# Shaping a minibinder against a LAGLIDADG homing endonuclease

The surface this binder covers lies mainly along a helical stretch of a LAGLIDADG homing endonuclease from Enterobacteriaceae. It is a largely hydrophobic strip with a cluster of positively charged side chains at one end.

Target sequence: MDTDFWKDFFDCFLNSWLPGIVTFALGILYSSIVEKRKLRQKLKNDLLEIFIPVFNSGNKITFEIAENTYKKMNGTFNTYQRIYPGIFKREAEKRLSELLTEGFIIKGNINKKFFEPDDIEKLIKAL

Starting 64-residue minibinder: QIYEIMKKKLKYRIKKKKEENGDGDDDDDKILDMLLSIFEFTVEINPAFAYVVYFQINVIIDQQ

Predicted structure:
């Protein structure tokens, strides 16, 4: 088999096919990045929806609202963590895990640390 | 030379994007490193397409 044939084939491949393959790979990366960005926005919106009753309660959060918010947050966190590995940024995952481990009720009282609007906004921005 | 200028500009943009990402997403930082490697590979193998690949990489960085 002629070595000049293989050199000509390799040169043709690099000039004709390789740029198309590179462009295709970049297209796949672009689509993956956009999909991940859309999924993170959906996660952010889902979490904001869960906090609507907390925002509406102002400083007068009830035990029922706190328990319902905790259950929804725990369910959403576990679902996204299981189905979409890597969707949570490290800071957001740490904060969510800490809040879900502490719980919304501490020593018979509502854990106000979790229900402060500024803390909720920081959590949502961390996503 | 023009390719070294493009490379330096991409390194700067990637560094700035990693700073914006902070310590929050190692997967996003890996993608940025991959983009730089792809540009370097393109320049080495077929420099005629360096500008097209450079443009595409900048568009991808903008979406991060």

All structures and outcomes here come from computation, not from experiments.

At the start, the binder's second and third helices cover the strip from target L14 to I33, while binder D25 and D28 form salt bridges with target K36 and R40. Each trial mutates the best design so far, called the reference.

## Trial 1: D25Y, M34R, I45M, F49L

Is the variant with D25Y, M34R, I45M and F49L predicted to improve on the reference? No, the two are roughly equal.

Binder position 25 gives up its salt bridges to target K36 and R40, but binder D27 picks up K36. Binder R34 settles against target L29, M45 against target F10 and L14, and L49 against target L18 and P19. Gains may offset losses, and the starting design stays.

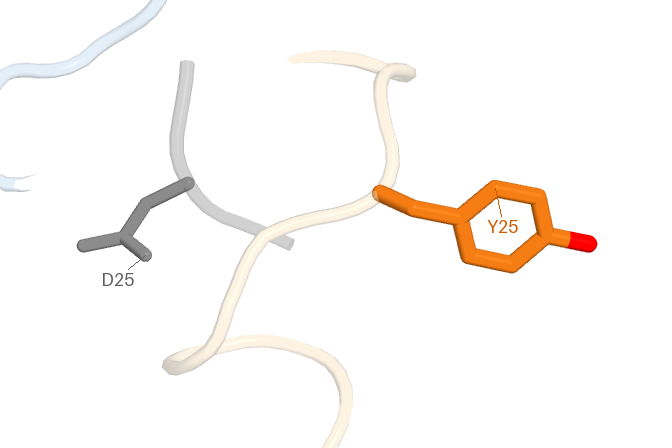
D25Y, with the old binder overlaid on the new pose, shows the old side chain in gray and the new in orange, with no target residue (blue in close-ups) near enough to draw. Only one of the repeated predictions is pictured each time, with dashes for its possible hydrogen bonds; some don't hold up in repeat predictions, and the text doesn't count them.

## Trial 2: Q64F

Is Q64F expected to increase affinity for the target? Yes, an increase is expected.

The binder's last residue rests on target I33 before and after, and a nonpolar ring probably suits that isoleucine better than a polar amide does. Binder I31 loosens from target I33 and binder N46 loses its hydrogen bond to the target L14 backbone, yet Q64F is carried forward.

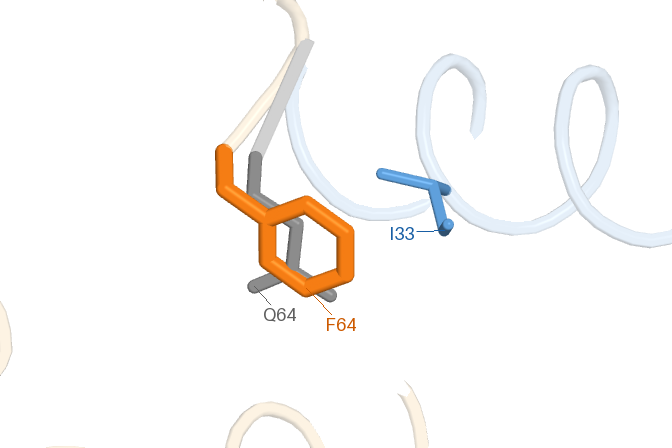
Q64F beside target I33.

## Trial 3: Q63A

So if we introduce Q63A, does predicted binding go down? No, it holds steady.

Binder Q63 touches target Y30 and V34, whereas alanine keeps only Y30, and binder I57 slips off target L26. The longer side chain seems to add little here. The reference is unchanged.

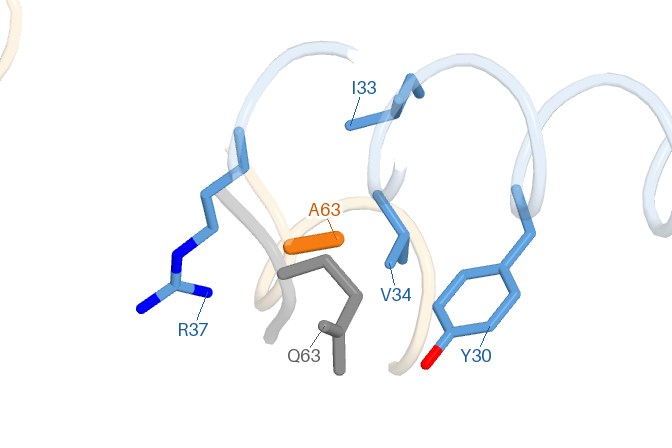
Q63A with target Y30, I33, V34 and R37.

## Trial 4: D27E, N46D, I60P, F64L

Are D27E, N46D, I60P and F64L together predicted to be an improvement? No, they are a large step backward.

The variant cannot be placed reliably, so its contacts are unknown. In the reference, binder I60 lies against target L26 and Y30. Proline lacks the backbone hydrogen that a helix needs, making it a plausible culprit, though it is not tested alone.

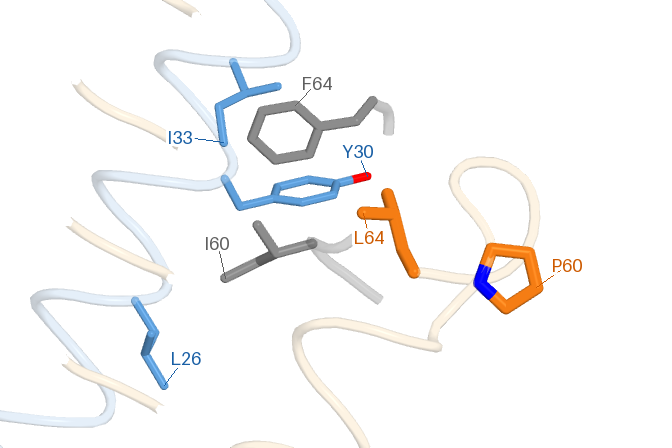
I60P and F64L, overlaid on the earlier pose, near target L26, Y30 and I33.

## Trial 5: L35Y, V53F, V59L, I60M

Should we expect higher affinity from L35Y, V53F, V59L and I60M? No, a large decrease is expected.

The original residues face target V22, L26, L29 and Y30, with binder L35 and V53 only grazing the surface. Bulkier replacements may crowd the interface or the binder's own core, but the variant's pose is too uncertain to tell.

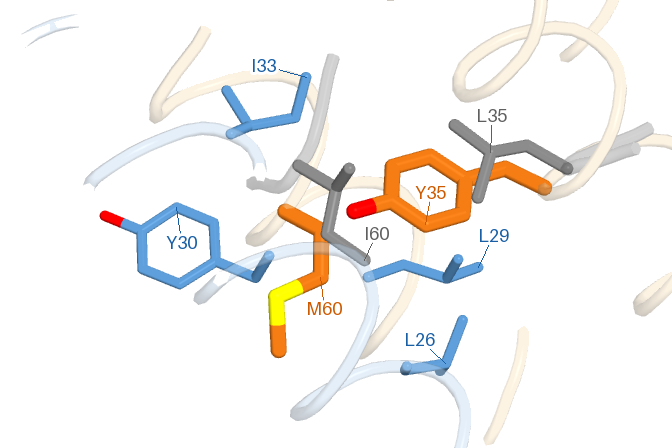
I60M and L35Y with target L26, L29, Y30 and I33.

## Trial 6: I45V

Does modelled binding fall with I45V? No, it stays about level.

Binder I45 reaches target L14 and L18, while the shorter valine reaches only L14. This end of the interface appears to tolerate a trim, but the reference keeps isoleucine.

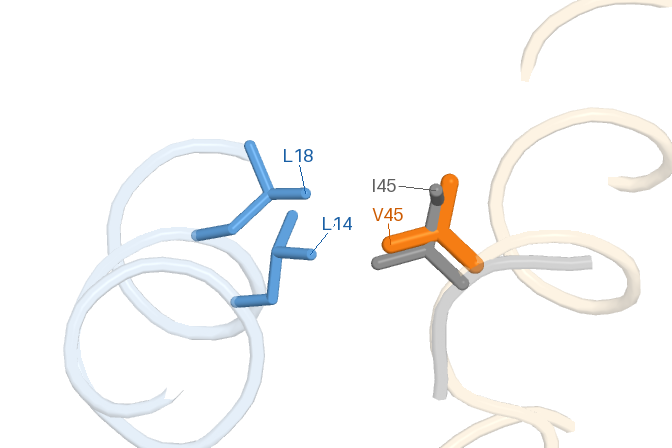
I45V beside target L14 and L18.

## Trial 7: I31N, F55H

Is the I31N and F55H variant predicted to beat the reference? No, it is about equal.

Binder I31 only brushes target I33. Asparagine there lies against target L29, as binder L35 now does too, while binder position 55 has no lasting contact in either form. The added packing brings no evident benefit, and neither mutation is kept.

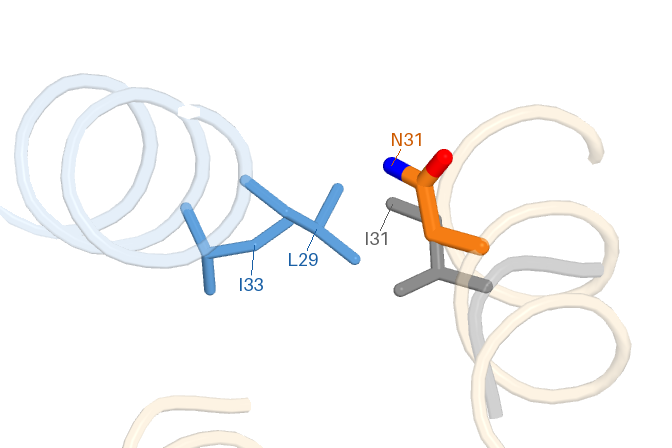
I31N with target L29 and I33.

## Trial 8: D26Y, L35M, T42Y, F64W

Are D26Y, L35M, T42Y and F64W expected to raise affinity? No, a decrease is expected.

No dependable pose emerges. Binder T42 sits at the edge of contact with target V22, and binder F64 rests on target I33. Larger aromatic groups might fit poorly there, but the loss cannot be assigned to any one mutation.

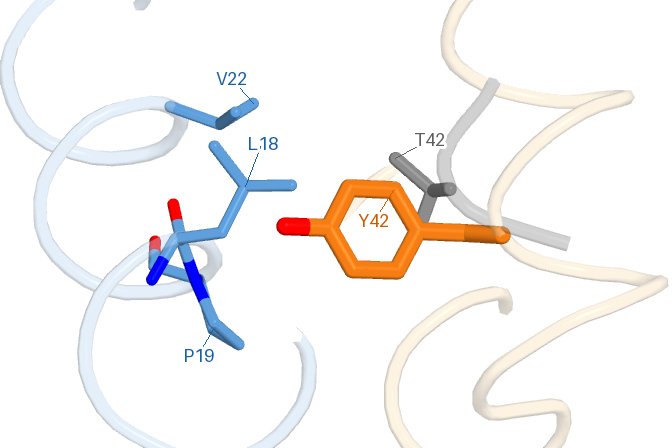
T42Y near target L18, P19 and V22.

## Trial 9: K7R, Q63A

If we pair K7R with Q63A, does predicted binding drop? No, it is essentially unchanged.

Binder position 7, in the first helix, does not engage the target with either residue. Binder A63 again keeps target Y30 and loses V34, and this time its backbone hydrogen-bonds to target R37. The reference stands.

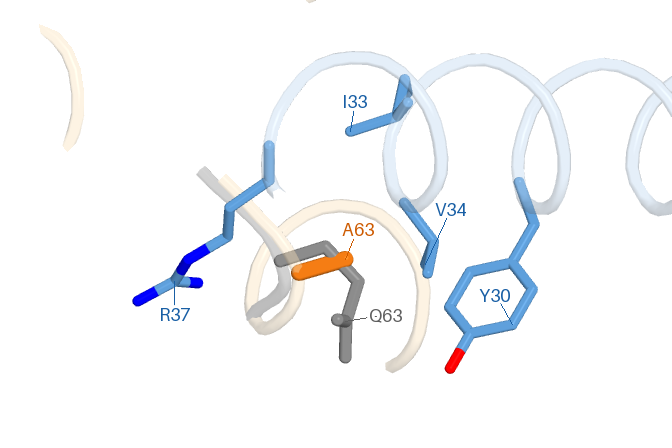
Q63A among target Y30, I33, V34 and R37.

## Trial 10: I45K, F64L

Do I45K and F64L make a better design in the prediction? No, a roughly equivalent one.

Binder K45 loses target L14 but still leans on L18, presumably through the hydrocarbon part of its side chain. Binder L64 covers target I33 as phenylalanine does, suggesting that a ring is not essential. Neither mutation is adopted.

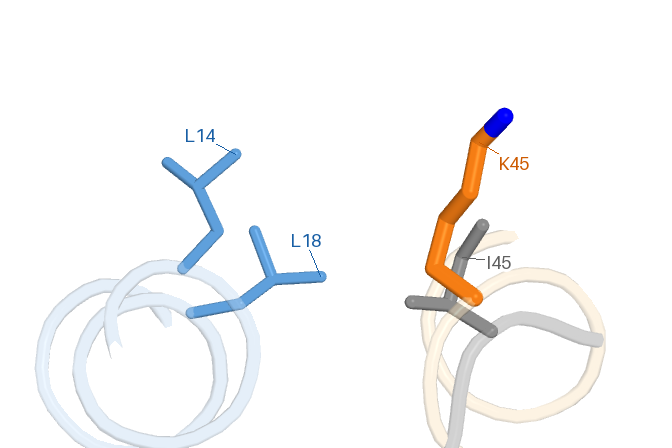
I45K beside target L14 and L18.

## Trial 11: K8E, D27E, I31N, T42I

Is affinity expected to rise with K8E, D27E, I31N and T42I? Yes, a rise is expected, and this variant becomes the reference.

Binder D27 scarcely reaches target K36. Glutamate, one carbon longer, forms a salt bridge with it and also hydrogen-bonds to and lies against target Y84. Binder I42 makes a nonpolar contact with target V22, which threonine only skimmed.

Binder N31 makes only glancing contacts, and E8 no stable ones. Elsewhere, binder L35 meets target L29, and binder N46 regains its bond to the target L14 backbone. This trial alone cannot divide the credit.

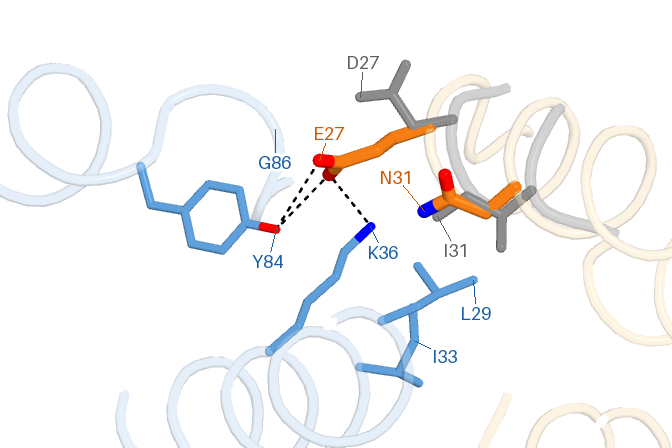
D27E and I31N with target L29, I33, K36, Y84 and G86.

## Trial 12: Y3H, Q63A

So if we add Y3H and Q63A, does computed binding go down? No, it goes up, and both join the reference.

Binder position 3 has no persistent target contact before or after. Binder A63 keeps target Y30 but gives up V34 and a hydrogen bond to R37, which now pairs with binder D28. Binder Q56 gains a hydrogen bond to target T23, while binder V59 leaves target Y30.

Removing the glutamine may free target R37 for a charged partner. However, Q63A was neutral in earlier backgrounds, so the gain could depend on Y3H or on the previous trial's mutations.

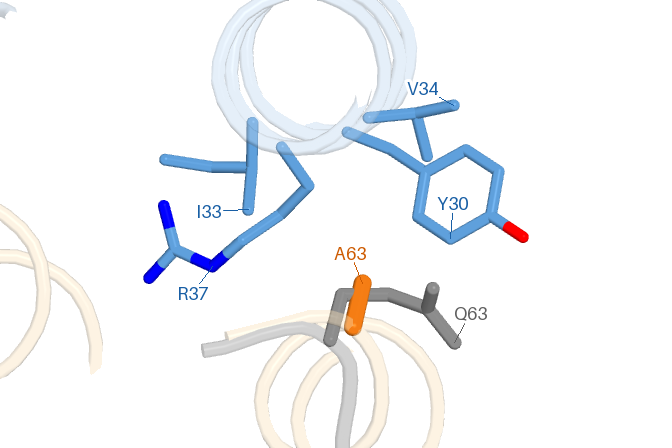
Q63A alongside target Y30, I33, V34 and R37.

## Trial 13: L35Q

Is L35Q predicted to improve on the reference? No, it is a major step backward.

Binder L35 sits against target L29, and with glutamine there the binder has no trustworthy placement. Leucine's shape and nonpolar character probably support the interface, the fold or both. The earlier tyrosine and methionine variants also fared worse, though they carried other mutations.

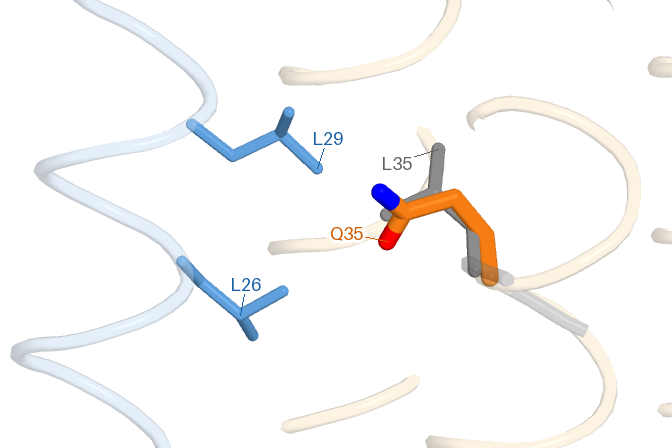
L35Q, overlaid on the earlier pose, near target L26 and L29.

## Trial 14: E27D

Is E27D expected to strengthen binding? No, weaker binding is expected.

Aspartate loses the salt bridge to target K36 and the contacts with Y84, and a new bridge from binder D28 to target R40 does not compensate. This reversal isolates one mutation from trial 11. Since the charge is the same, glutamate's reach is the likely advantage, and binder E27 stays.

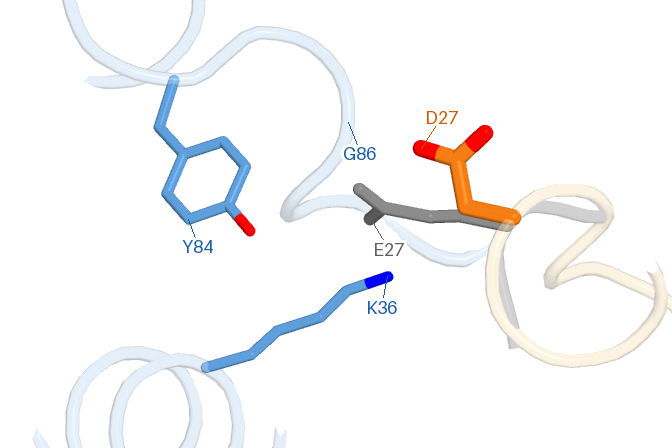
E27D with target K36, Y84 and G86.

## Trial 15: D26Q

Does predicted binding go down with D26Q? Yes, it drops sharply.

In this reference, binder D26 forms a salt bridge with target R90, which neutral glutamine hardly contacts. Binder E27 also loses target Y84, and binder D28 trades target R37 for R40. The aspartate may therefore help position the whole acidic segment, and it is retained.

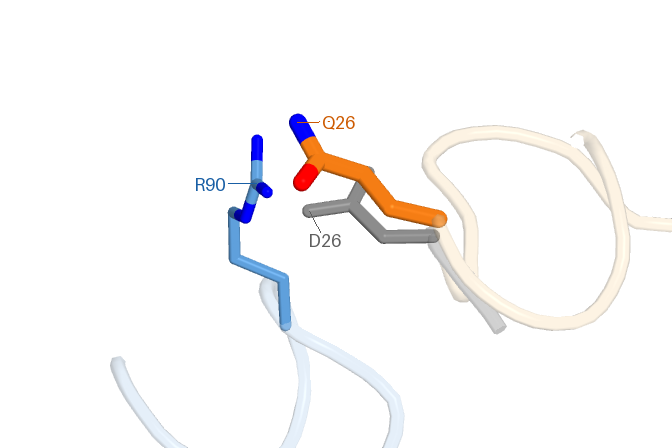
D26Q beside target R90.

## Trial 16: M34R

Is M34R by itself predicted to be an improvement? No, it is a step backward.

Binder M34 rests on target L29, whereas arginine finds no stable partner. Binder E27 loses target Y84, although binder D28 gains target R40. Arginine did reach target L29 in trial 1, where the combined result was neutral, so its cost may depend on the surrounding sequence.

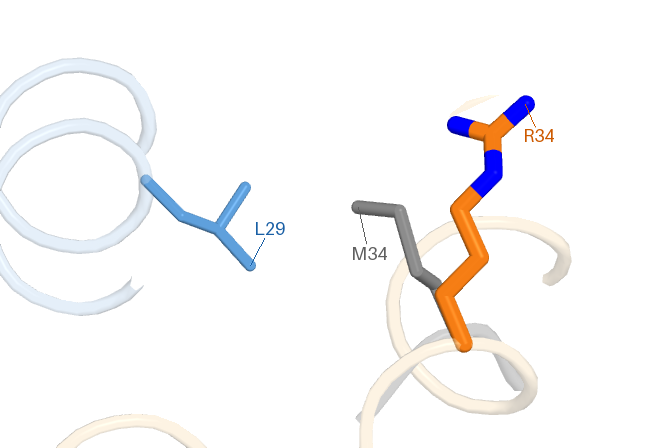
M34R beside target L29.

## The design with Y3H, K8E, D27E, I31N, T42I, Q63A and Q64F

The best design overall comes from trial 12. It is predicted to be far better than the start, with moderate confidence in its modelled interface.

Final sequence: QIHEIMKEKLKYRIKKKKEENGDGDDEDDKNLDMLLSIFEFIVEINPAFAYVVYFQINVIIDAF

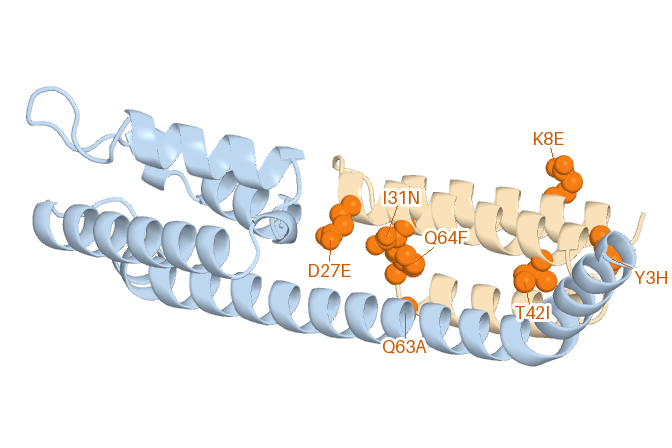
The final complex, with the target in pale blue, the binder in pale orange and side chains that differ from the start as orange spheres.

## What this target wants from a binder

At the target's charged end, the predictions favor acidic side chains with the right reach. Binder D26 pairs with target R90, and binder E27 spans target K36 and Y84, each supported by a single-mutation trial. Binder D25 and D28 add salt bridges across target K36, R37 and R40.

Along the strip, they favor nonpolar packing: binder M34 and L35 on target L29, and a sizeable hydrophobic residue at binder position 64 on target I33. Binder I42 on target V22 and I60 on target L26 and Y30 fit this pattern, though neither is tested alone. Binder position 45 tolerates some variation, and alanine suffices at 63.

The predictions argue against neutralizing binder D26, shortening E27, or placing polar or charged residues at 34 and 35 in this design. Less certainly, they also disfavor proline in the third helix and several bulkier residues at once along the binding face.